# Fitting a nanobody to the helical face of a PapB/FocB regulator

The chemical problem at this site is that aromatic rings and leucines lie right beside carboxylates and backbone groups. A binder has to cover the greasy patches while giving their polar neighbours hydrogen bond partners or access to water. The target is a PapB/FocB family transcriptional regulator of fimbrial expression from Escherichia coli, and the binder is a 121-residue nanobody.

Target sequence: MDIQNRNKTYLNLLTSKHSMIYLSRGGVGHDHFWLLTELTSIRSEKMIRALYDYFVSGYLRSEICDMHGVSQSNLSLSIKKIQHTYKIVKALEHLN

Starting nanobody: QVQLQESGGGLVQPGGSLRLSCAASGRLYSVALMSWFRQAPGKEREFVAVALRSRGRSFYADSVQGRFTVSRDDAKNTVYLQMNSLKPEDTAVYYCAIIDRDPDGELGLYWGQGTQVTVSS

Co-folded model of the target and the binder:
């Protein structure tokens, strides 16, 4: 079995076959969001629901802070953690 | 060295059940995803199921939803696949795969060698 092909199959699951180098607000699928979040250290249920509303539902950060009672700085940091994890997963696509 | 070993495959009649196991050993830190894939002869390897570490979340391919259940035992670094209501179309080599996350945030993807499942009269 070609190592590159099996790794690509797994990584397609993790990226939802996205070609973008950046995750857009509201542009992340339900299963894709949960898989990415699992690869991070983020475990707060409140923050994870906030991130879902950002990445999956497409709400603005200010709306999310009001709805979930999270600070904008903590939300922005957590958004960056998800983005960083996605960049790592995309980099794995190029491993031989 | 991280090694994955599948077991529990075999020959079973349509409508039957099998339970697969996959034990991971070696230097592992935090196994975030424990997964099953399968490959039938002449076909590409396809996703079957994944068990996330937190919150008991699992996701399944549409073709197995409702028939297969993935679970994990983190104390043993072992993932299981309970396969019920098996069909001839489920005949494949089943592979486990894991993604481990180290304390620096680096990800390791590891595959097992596979176990054959054959569903035939």
């Amino acid at each position: 079995m070609d190592i590159q092909n099996r790794n690509k199959t797994y990584l397609n699951l993790l990226t939802s076959k996205h070609s973008m180098i950046y995750l857009s607000r509201g542009g992340v699928g339900h299963d894709h969001f949960w898989l990415l979040t699992e690869l991070t250290s983020i475990r707060s249920e409140k923050m994870i629901r906030a991130l879902y509303d950002y990445f999956v539902s497409g709400y603005l950060r200010s709306e999310i802070c009001d709805m979930h009672g999270v600070s904008q700085s903590n939300l922005s940091l957590s958004i960056k953690k998800i983005q960083h994890t996605y960049k790592i997963v995309k980099a794995l696509e190029h491993l031989n | 060295q991280v090694q994955l070993q599948e077991s529990g495959g075999g020959l079973v009649q349509p409508g039957g059940s099998l339970r697969l196991s996959c034990a991971a050993s070696g230097r592992l830190y935090s196994v975030a995803l424990m997964s099953w894939f399968r490959q039938a002869p002449g076909k590409e390897r396809e996703f079957v199921a994944v068990a996330l570490r937190s919150r008991g979340r699992s996701f399944y391919a549409d073709s197995v939803q409702g028939r297969f259940t993935v679970s994990r035992d983190d104390a043993k670094n072992t993932v299981y696949l309970q396969m019920n209501s098996l069909k001839p179309e489920d005949t494949a080599v089943y592979y486990c795969a894991i993604i481990d996350r180290d304390p620096d945030g680096e990800l390791g993807l590891y595959w097992g060698q596979g176990t054959q499942v054959t569903v035939s009269s």

All structures and binding effects here are computed predictions, not laboratory measurements. Numbering runs sequentially along each chain, without an antibody scheme.

At the start, the binder's Ser35, Phe37, Ala97, Ile99, Leu109 and Trp111 surround target Tyr10. Its CDR1 and CDR2 loops lie against the target helix carrying Trp34, Leu35, Glu38 and Leu39. Each variant is built on, and compared with, the best design so far, which I'll call the working design.

## Around target Glu38 and Glu45

Relative to the starting design, R55N makes the nanobody an equivalent binder in the prediction. Binder Arg55 forms a salt bridge with target Glu45 and a hydrogen bond to the backbone of target Arg43, whereas asparagine only grazes target Trp34. Those polar contacts apparently add little, perhaps because water competes for them. Arg55 stays.

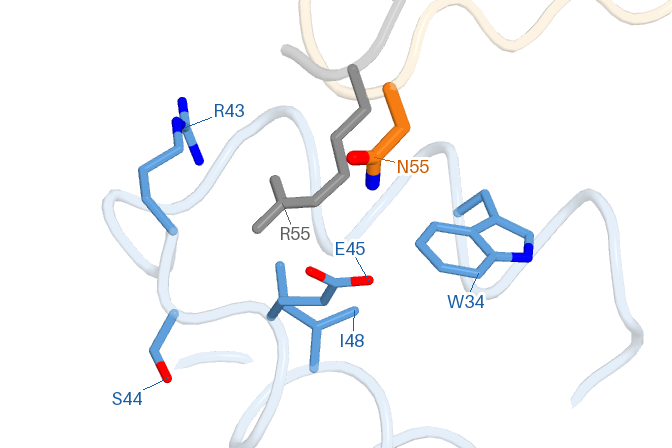
R55N near target Trp34, Arg43 and Glu45, with the old side chain gray, the new one orange and target residues blue. Throughout, dashed lines are the polar contacts of just the one model drawn; the discussion ignores those that don't recur across predictions.

Note on R55H with A97S: predicted binding goes down sharply. The changes replace the arginine that reaches target Glu45 and the alanine against target Tyr10, and no reliable pose emerges. Since position 55 tolerates asparagine, I suspect the new hydroxyl at 97, but neither change is tested alone. Both are dropped.

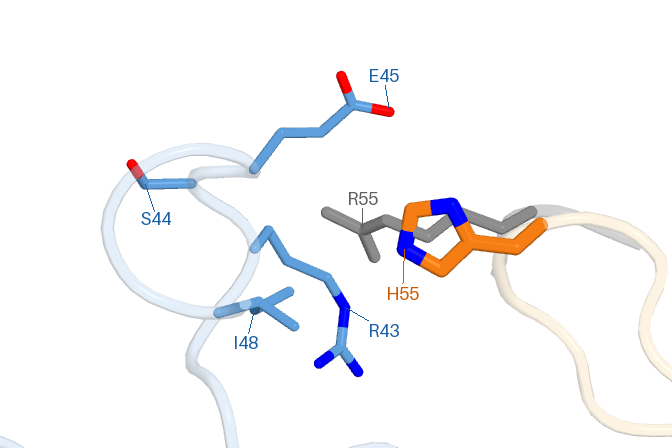
R55H with target Arg43, Ser44, Glu45 and Ile48.

If A32R is introduced, binding is predicted to improve. Like alanine, the arginine rests against target Glu38 and Leu39, but it adds a salt bridge to Glu38 and a hydrogen bond to that residue's backbone. These plausibly outweigh the nearby positive charge of target Arg43. A32R joins the working design.

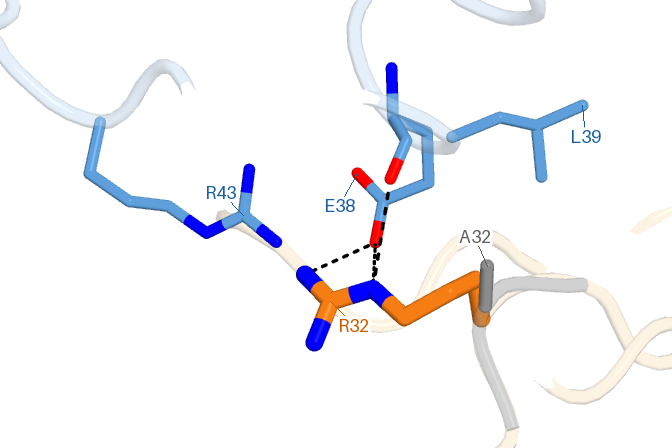
A32R beside target Glu38, Leu39 and Arg43.

Here L52F lowers predicted binding severely. Binder Leu52 nestles among target Trp34, Leu35 and Glu38, and with phenylalanine the nanobody cannot be placed with confidence. A larger, rigid ring may simply not fit against this helix, so leucine stays.

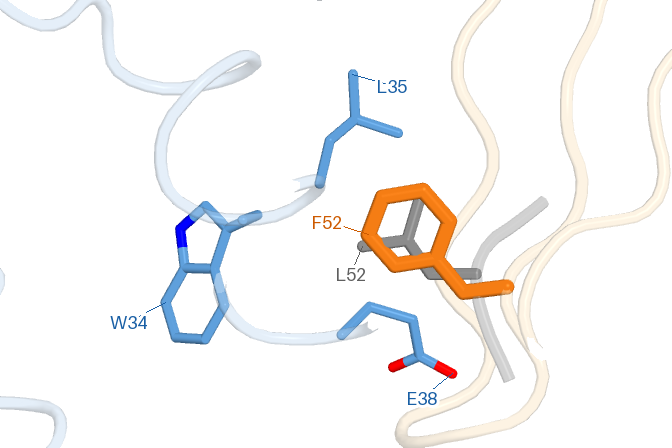
L52F with target Trp34, Leu35 and Glu38.

The R53K variant is expected to lose affinity for the target. Both residues are positive, and both make the same backbone hydrogen bond with target Glu38, so the contacts don't explain the loss. The working design keeps Arg53.

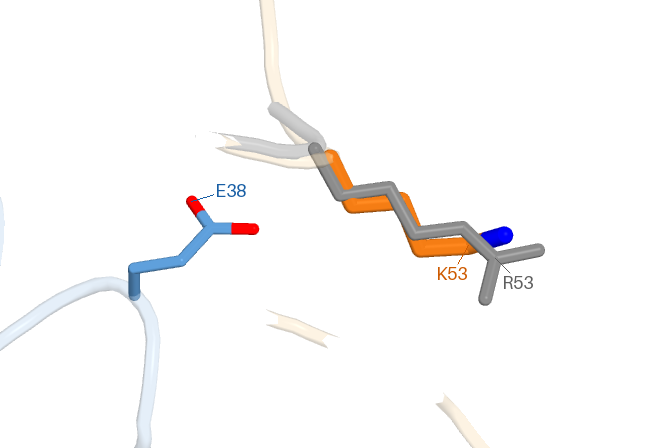
R53K next to target Glu38.

L33Y with R57N may leave the binder about as potent as the working design, going by the prediction. The pose is different, however. Binder Leu33 covers target Leu35, Glu38 and Leu39, while the tyrosine lies against target Tyr10 and hydrogen bonds to target Asn7. Binder position 57 loses its contact with target Trp34. A tie in another pose says little about whether either change suits the original one, and neither is kept.

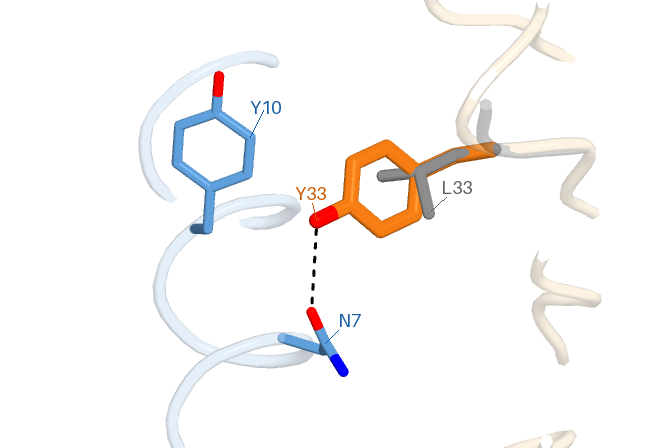
L33Y with target Asn7 and Tyr10, the old binder laid onto the new pose.

Relative to the working design, S54T gives an equivalent predicted binder. Threonine preserves serine's backbone and side-chain hydrogen bonds with target Glu38 and adds some packing against it. The extra methyl group fits without clear benefit, so the working design is unchanged.

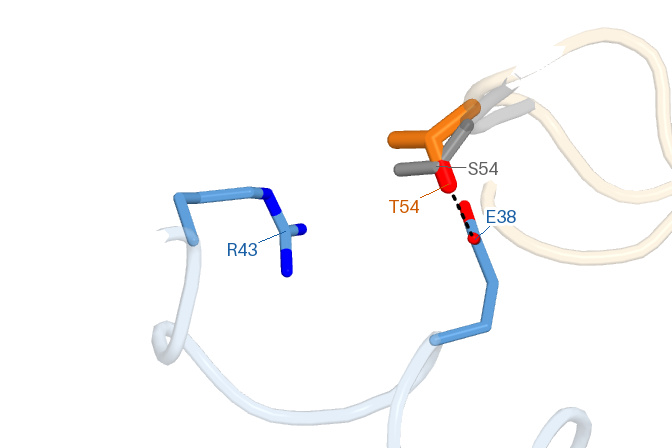
S54T beside target Glu38 and Arg43.

Note on S54T with R57W: modelled binding goes up. Binder Thr54 keeps the hydrogen bonds to target Glu38, and tryptophan replaces arginine against target Trp34. Binder Arg55 now also leans on Trp34, while binder Arg32 trades its salt bridge for a hydrogen bond to the backbone of target Thr40. Because S54T alone is neutral, the gain points to R57W, by itself or together with the threonine. A broad indole ring is plausibly a better cover for the target's tryptophan. Both changes are carried forward.

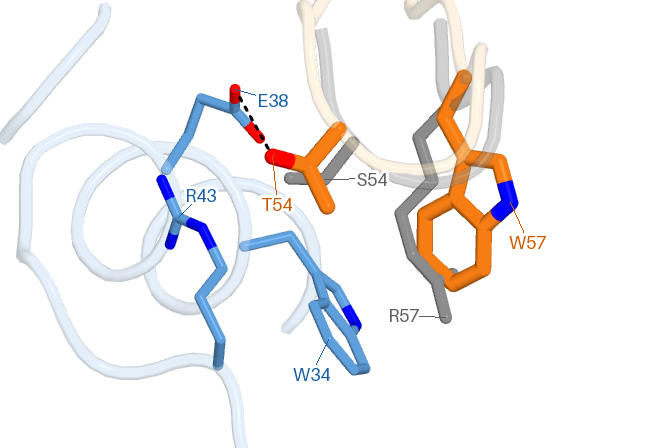
S54T and R57W with target Trp34, Glu38 and Arg43.

## The CDR3 loop

If D102S is introduced, the model expects binding to improve. Neither residue holds a steady contact with the target, and the only addition is binder Thr54 settling against target Glu38. Removing a charge could alter the loop's shape or its electrostatics, but the contacts offer no clear explanation. D102S enters the working design.

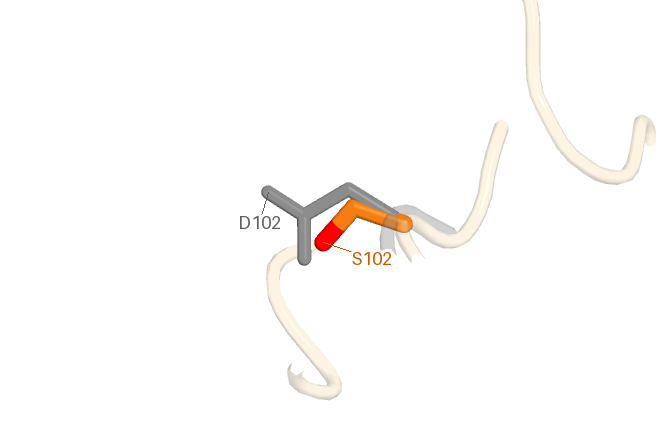
D102S, with no target residue close enough to draw.

## Across target Leu35 and Tyr10

Here V50A lowers computed binding a great deal. Binder Val50 touches target Leu35, which alanine no longer reaches. Binder Leu52 also comes away from target Trp34 and Leu35, and binder Arg32 stops packing against target Glu38. The valine seems to support the surrounding patch, and it stays.

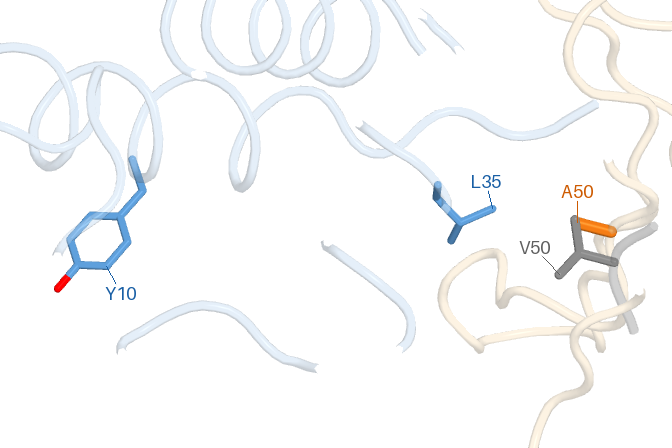
V50A with target Tyr10 and Leu35.

The S35H variant is predicted to lose affinity. Histidine, like serine, touches target Tyr10 and hydrogen bonds to it, but binder Ala97 loses contact with that tyrosine. The bigger side chain probably disturbs the ring's seating even though a hydrogen bond survives. The binder keeps Ser35.

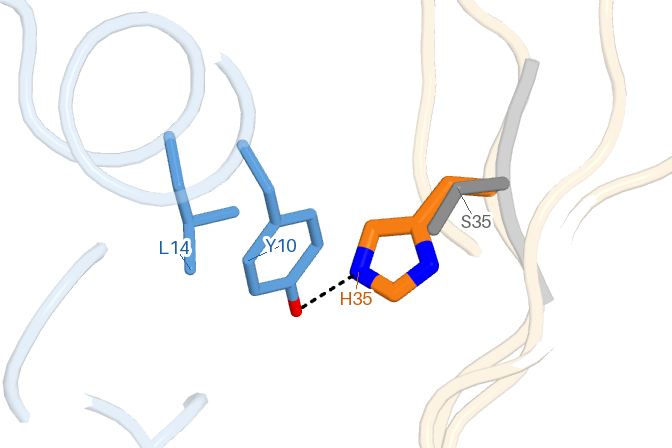
S35H beside target Tyr10 and Leu14.

L52T with F59K may render the binder equally potent, as modelled. Threonine keeps leucine's contact with target Glu38 but gives up target Trp34 and Leu35. Lysine also loses phenylalanine's contacts with those residues, while forming a salt bridge with target Asp31 and touching target Leu13. Meanwhile binder Trp57 moves from target Trp34 to Asp31 and Leu35. The new contacts may offset the lost ones, and neither change is adopted.

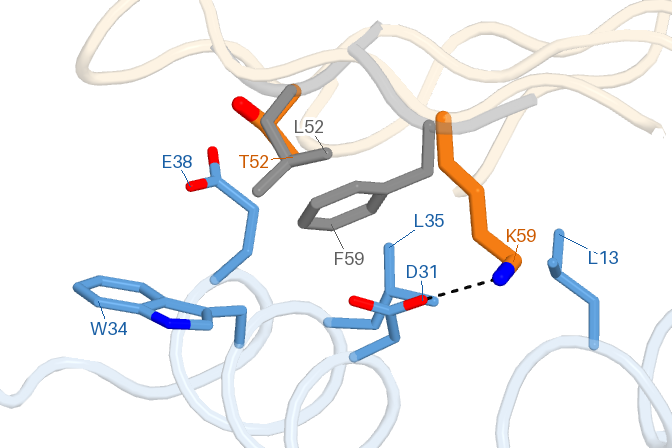
L52T and F59K with target Leu13, Asp31, Trp34, Leu35 and Glu38.

Relative to the working design, S35I makes the nanobody a far poorer binder in the prediction. Isoleucine cannot supply serine's hydrogen bond to target Tyr10 and finds no stable contact of its own. The pose shifts, taking binder Phe37 off target Thr9 and Tyr10 and binder Arg45 off target Arg6. Both branched bulk and the missing hydroxyl could be responsible, and the change is discarded.

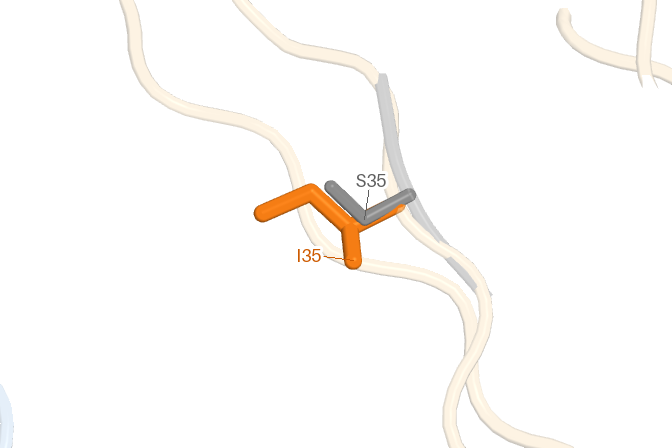
S35I, with the old binder laid onto the new pose and no target residue close enough to draw.

## CDR1 and CDR3 around target Tyr10 and Leu39

Note on Y29F: predicted binding stays put. Neither ring makes lasting contact with the target, so the tyrosine hydroxyl appears dispensable. Binder Thr54 loses its packing against target Glu38 at no evident cost. The working design retains Tyr29.

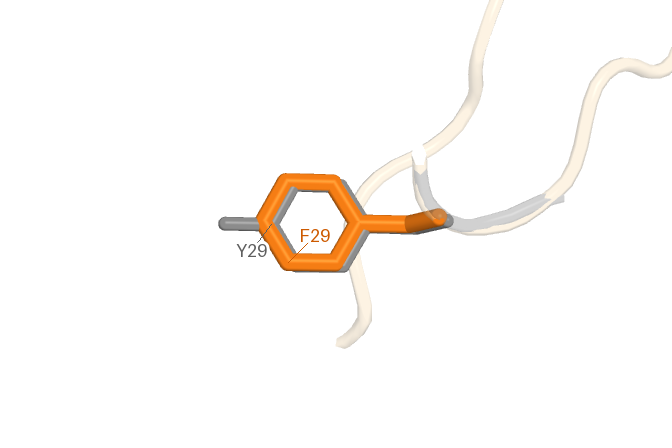
Y29F, with no target residue near enough to show.

If S35A and I99Q are introduced together, binding is expected to weaken greatly. Binder Ser35 hydrogen bonds to target Tyr10, and binder Ile99 spans target Tyr10 and Leu39. The variant adopts another pose, where alanine only brushes target Leu14 and glutamine only brushes target Leu13. Removing a hydroxyl while putting an amide in a greasy spot plausibly spoils the Tyr10 pocket, though the two effects can't be separated. Neither change is kept.

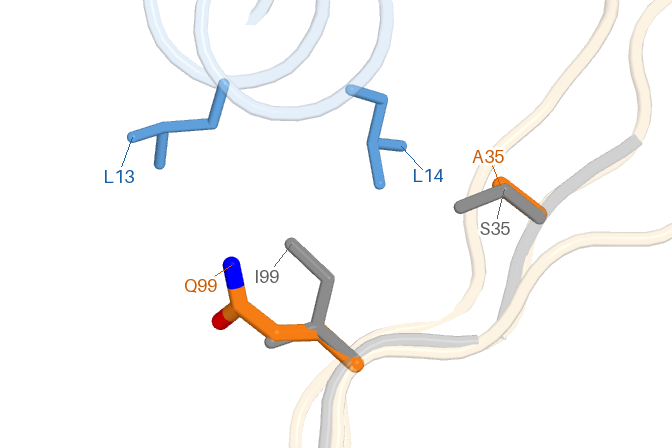
S35A and I99Q with target Leu13 and Leu14, the old binder laid onto the new pose.

Here R101P lowers modelled binding. Binder Arg101 hydrogen bonds to the backbone of target Leu39 and lies along target Thr40 and Ser41, while proline just skims Leu39. Binder Leu107 also slides from target Leu39 and Ile88 to Leu92, and binder Arg32 swaps its bond to target Thr40 for the earlier Glu38 salt bridge. Proline cannot donate a hydrogen bond and restricts the backbone, either of which could hurt. Arginine stays.

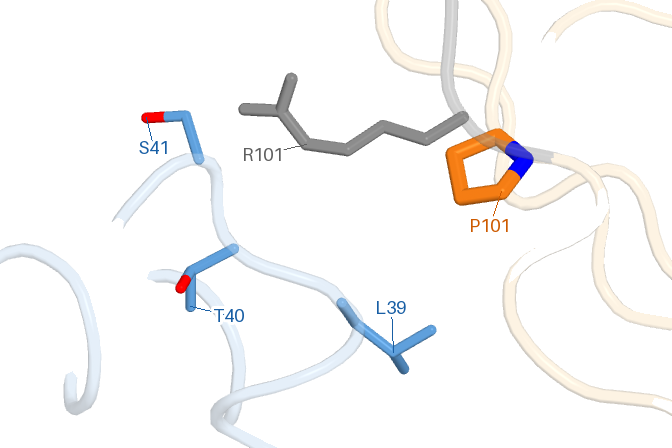
R101P beside target Leu39, Thr40 and Ser41.

The variant combining L33N and L107F is predicted to lose much of its affinity. Binder Leu33 covers target Leu35, Glu38 and Leu39, and binder Leu107 touches target Leu39 and Ile88. With both replaced, there is no trustworthy pose to inspect. Polarity at 33, bulk at 107 or both may be the cause, and the leucines remain.

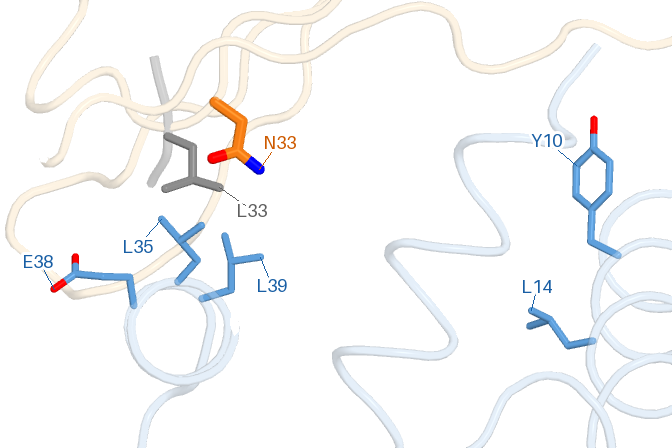
L33N with target Tyr10, Leu14, Leu35, Glu38 and Leu39.

L109I may render the binder less potent, according to the prediction. Both isomers touch target Asn7 and Tyr10, but isoleucine contacts target Leu11 in place of Leu92. They are similarly hydrophobic, so shape is the likely difference. The working design keeps Leu109.

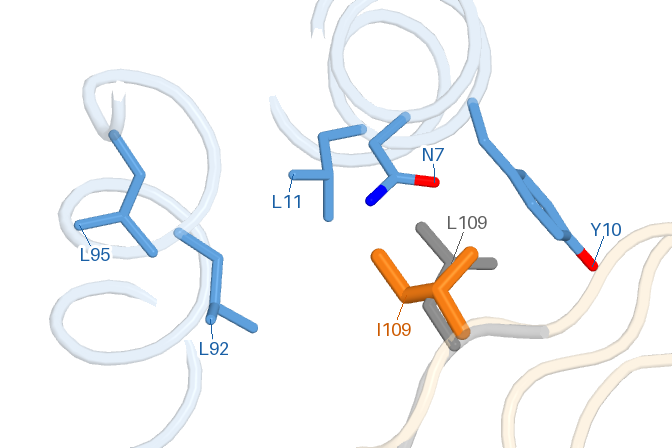
L109I among target Asn7, Tyr10, Leu11 and Leu92.

Relative to the working design, I99M gives a poorer predicted binder. Methionine keeps isoleucine's contacts with target Tyr10 and Leu39 and also reaches target Leu92. However, binder Leu109 loses Leu92, and binder Ser35 no longer packs against Tyr10. The longer chain seems to gain its contact at its neighbours' expense, so isoleucine stays.

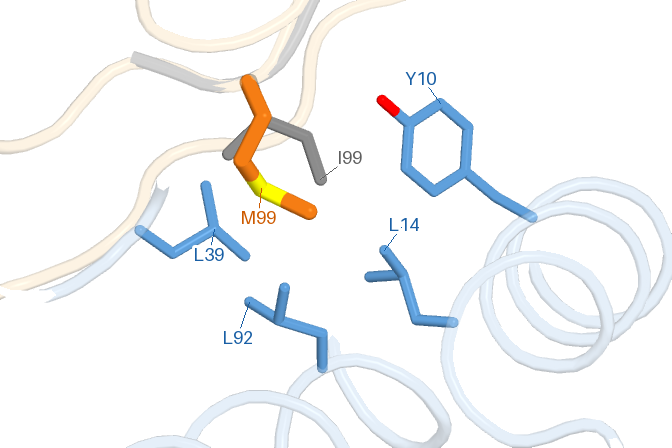
I99M with target Tyr10, Leu14, Leu39 and Leu92.

## The whole interface

The best design overall carries A32R, S54T, R57W and D102S. It is predicted to bind far better than the starting nanobody, and its interface is modelled with confidence.

Final sequence: QVQLQESGGGLVQPGGSLRLSCAASGRLYSVRLMSWFRQAPGKEREFVAVALRTRGWSFYADSVQGRFTVSRDDAKNTVYLQMNSLKPEDTAVYYCAIIDRSPDGELGLYWGQGTQVTVSS

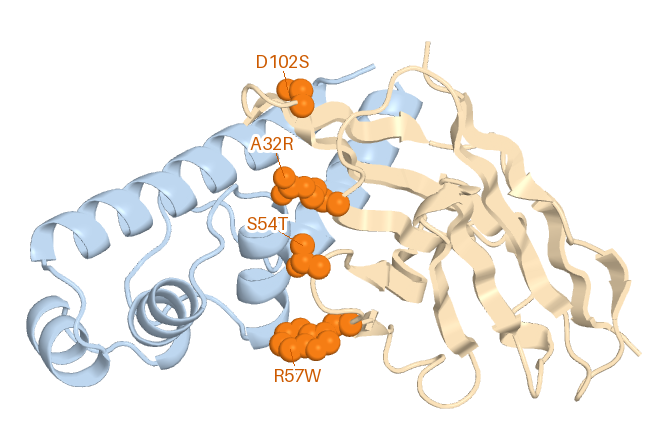
The final complex, with the target pale blue, the binder pale orange and side chains that differ from the start as orange spheres.

Around target Tyr10, the predictions favor a closely fitted pocket. That means a small hydrogen bonding serine at binder position 35, aliphatic Ala97, Ile99 and Leu109, and the framework rings of Phe37 and Trp111, which are never varied. Over target Trp34, Leu35 and Leu39, they favor medium hydrophobic side chains, namely binder Leu33, Val50 and Leu52, with a broad aromatic ring at 57.

At the polar border, the favored binder has arginines at 32 and 101 that bond to the target backbone from Glu38 to Thr40, and a hydroxyl side chain at 54 for target Glu38. Binder Arg53 and Ser102 are also preferred, for reasons the contacts leave open, while the salt bridge from binder Arg55 looks optional.

The predictions argue against extra bulk at binder positions 35 and 52, a smaller side chain at 50, and proline at 101. They also disfavor seemingly mild hydrophobic swaps at 99 and 109, where this target appears to want a particular shape as well as a greasy surface.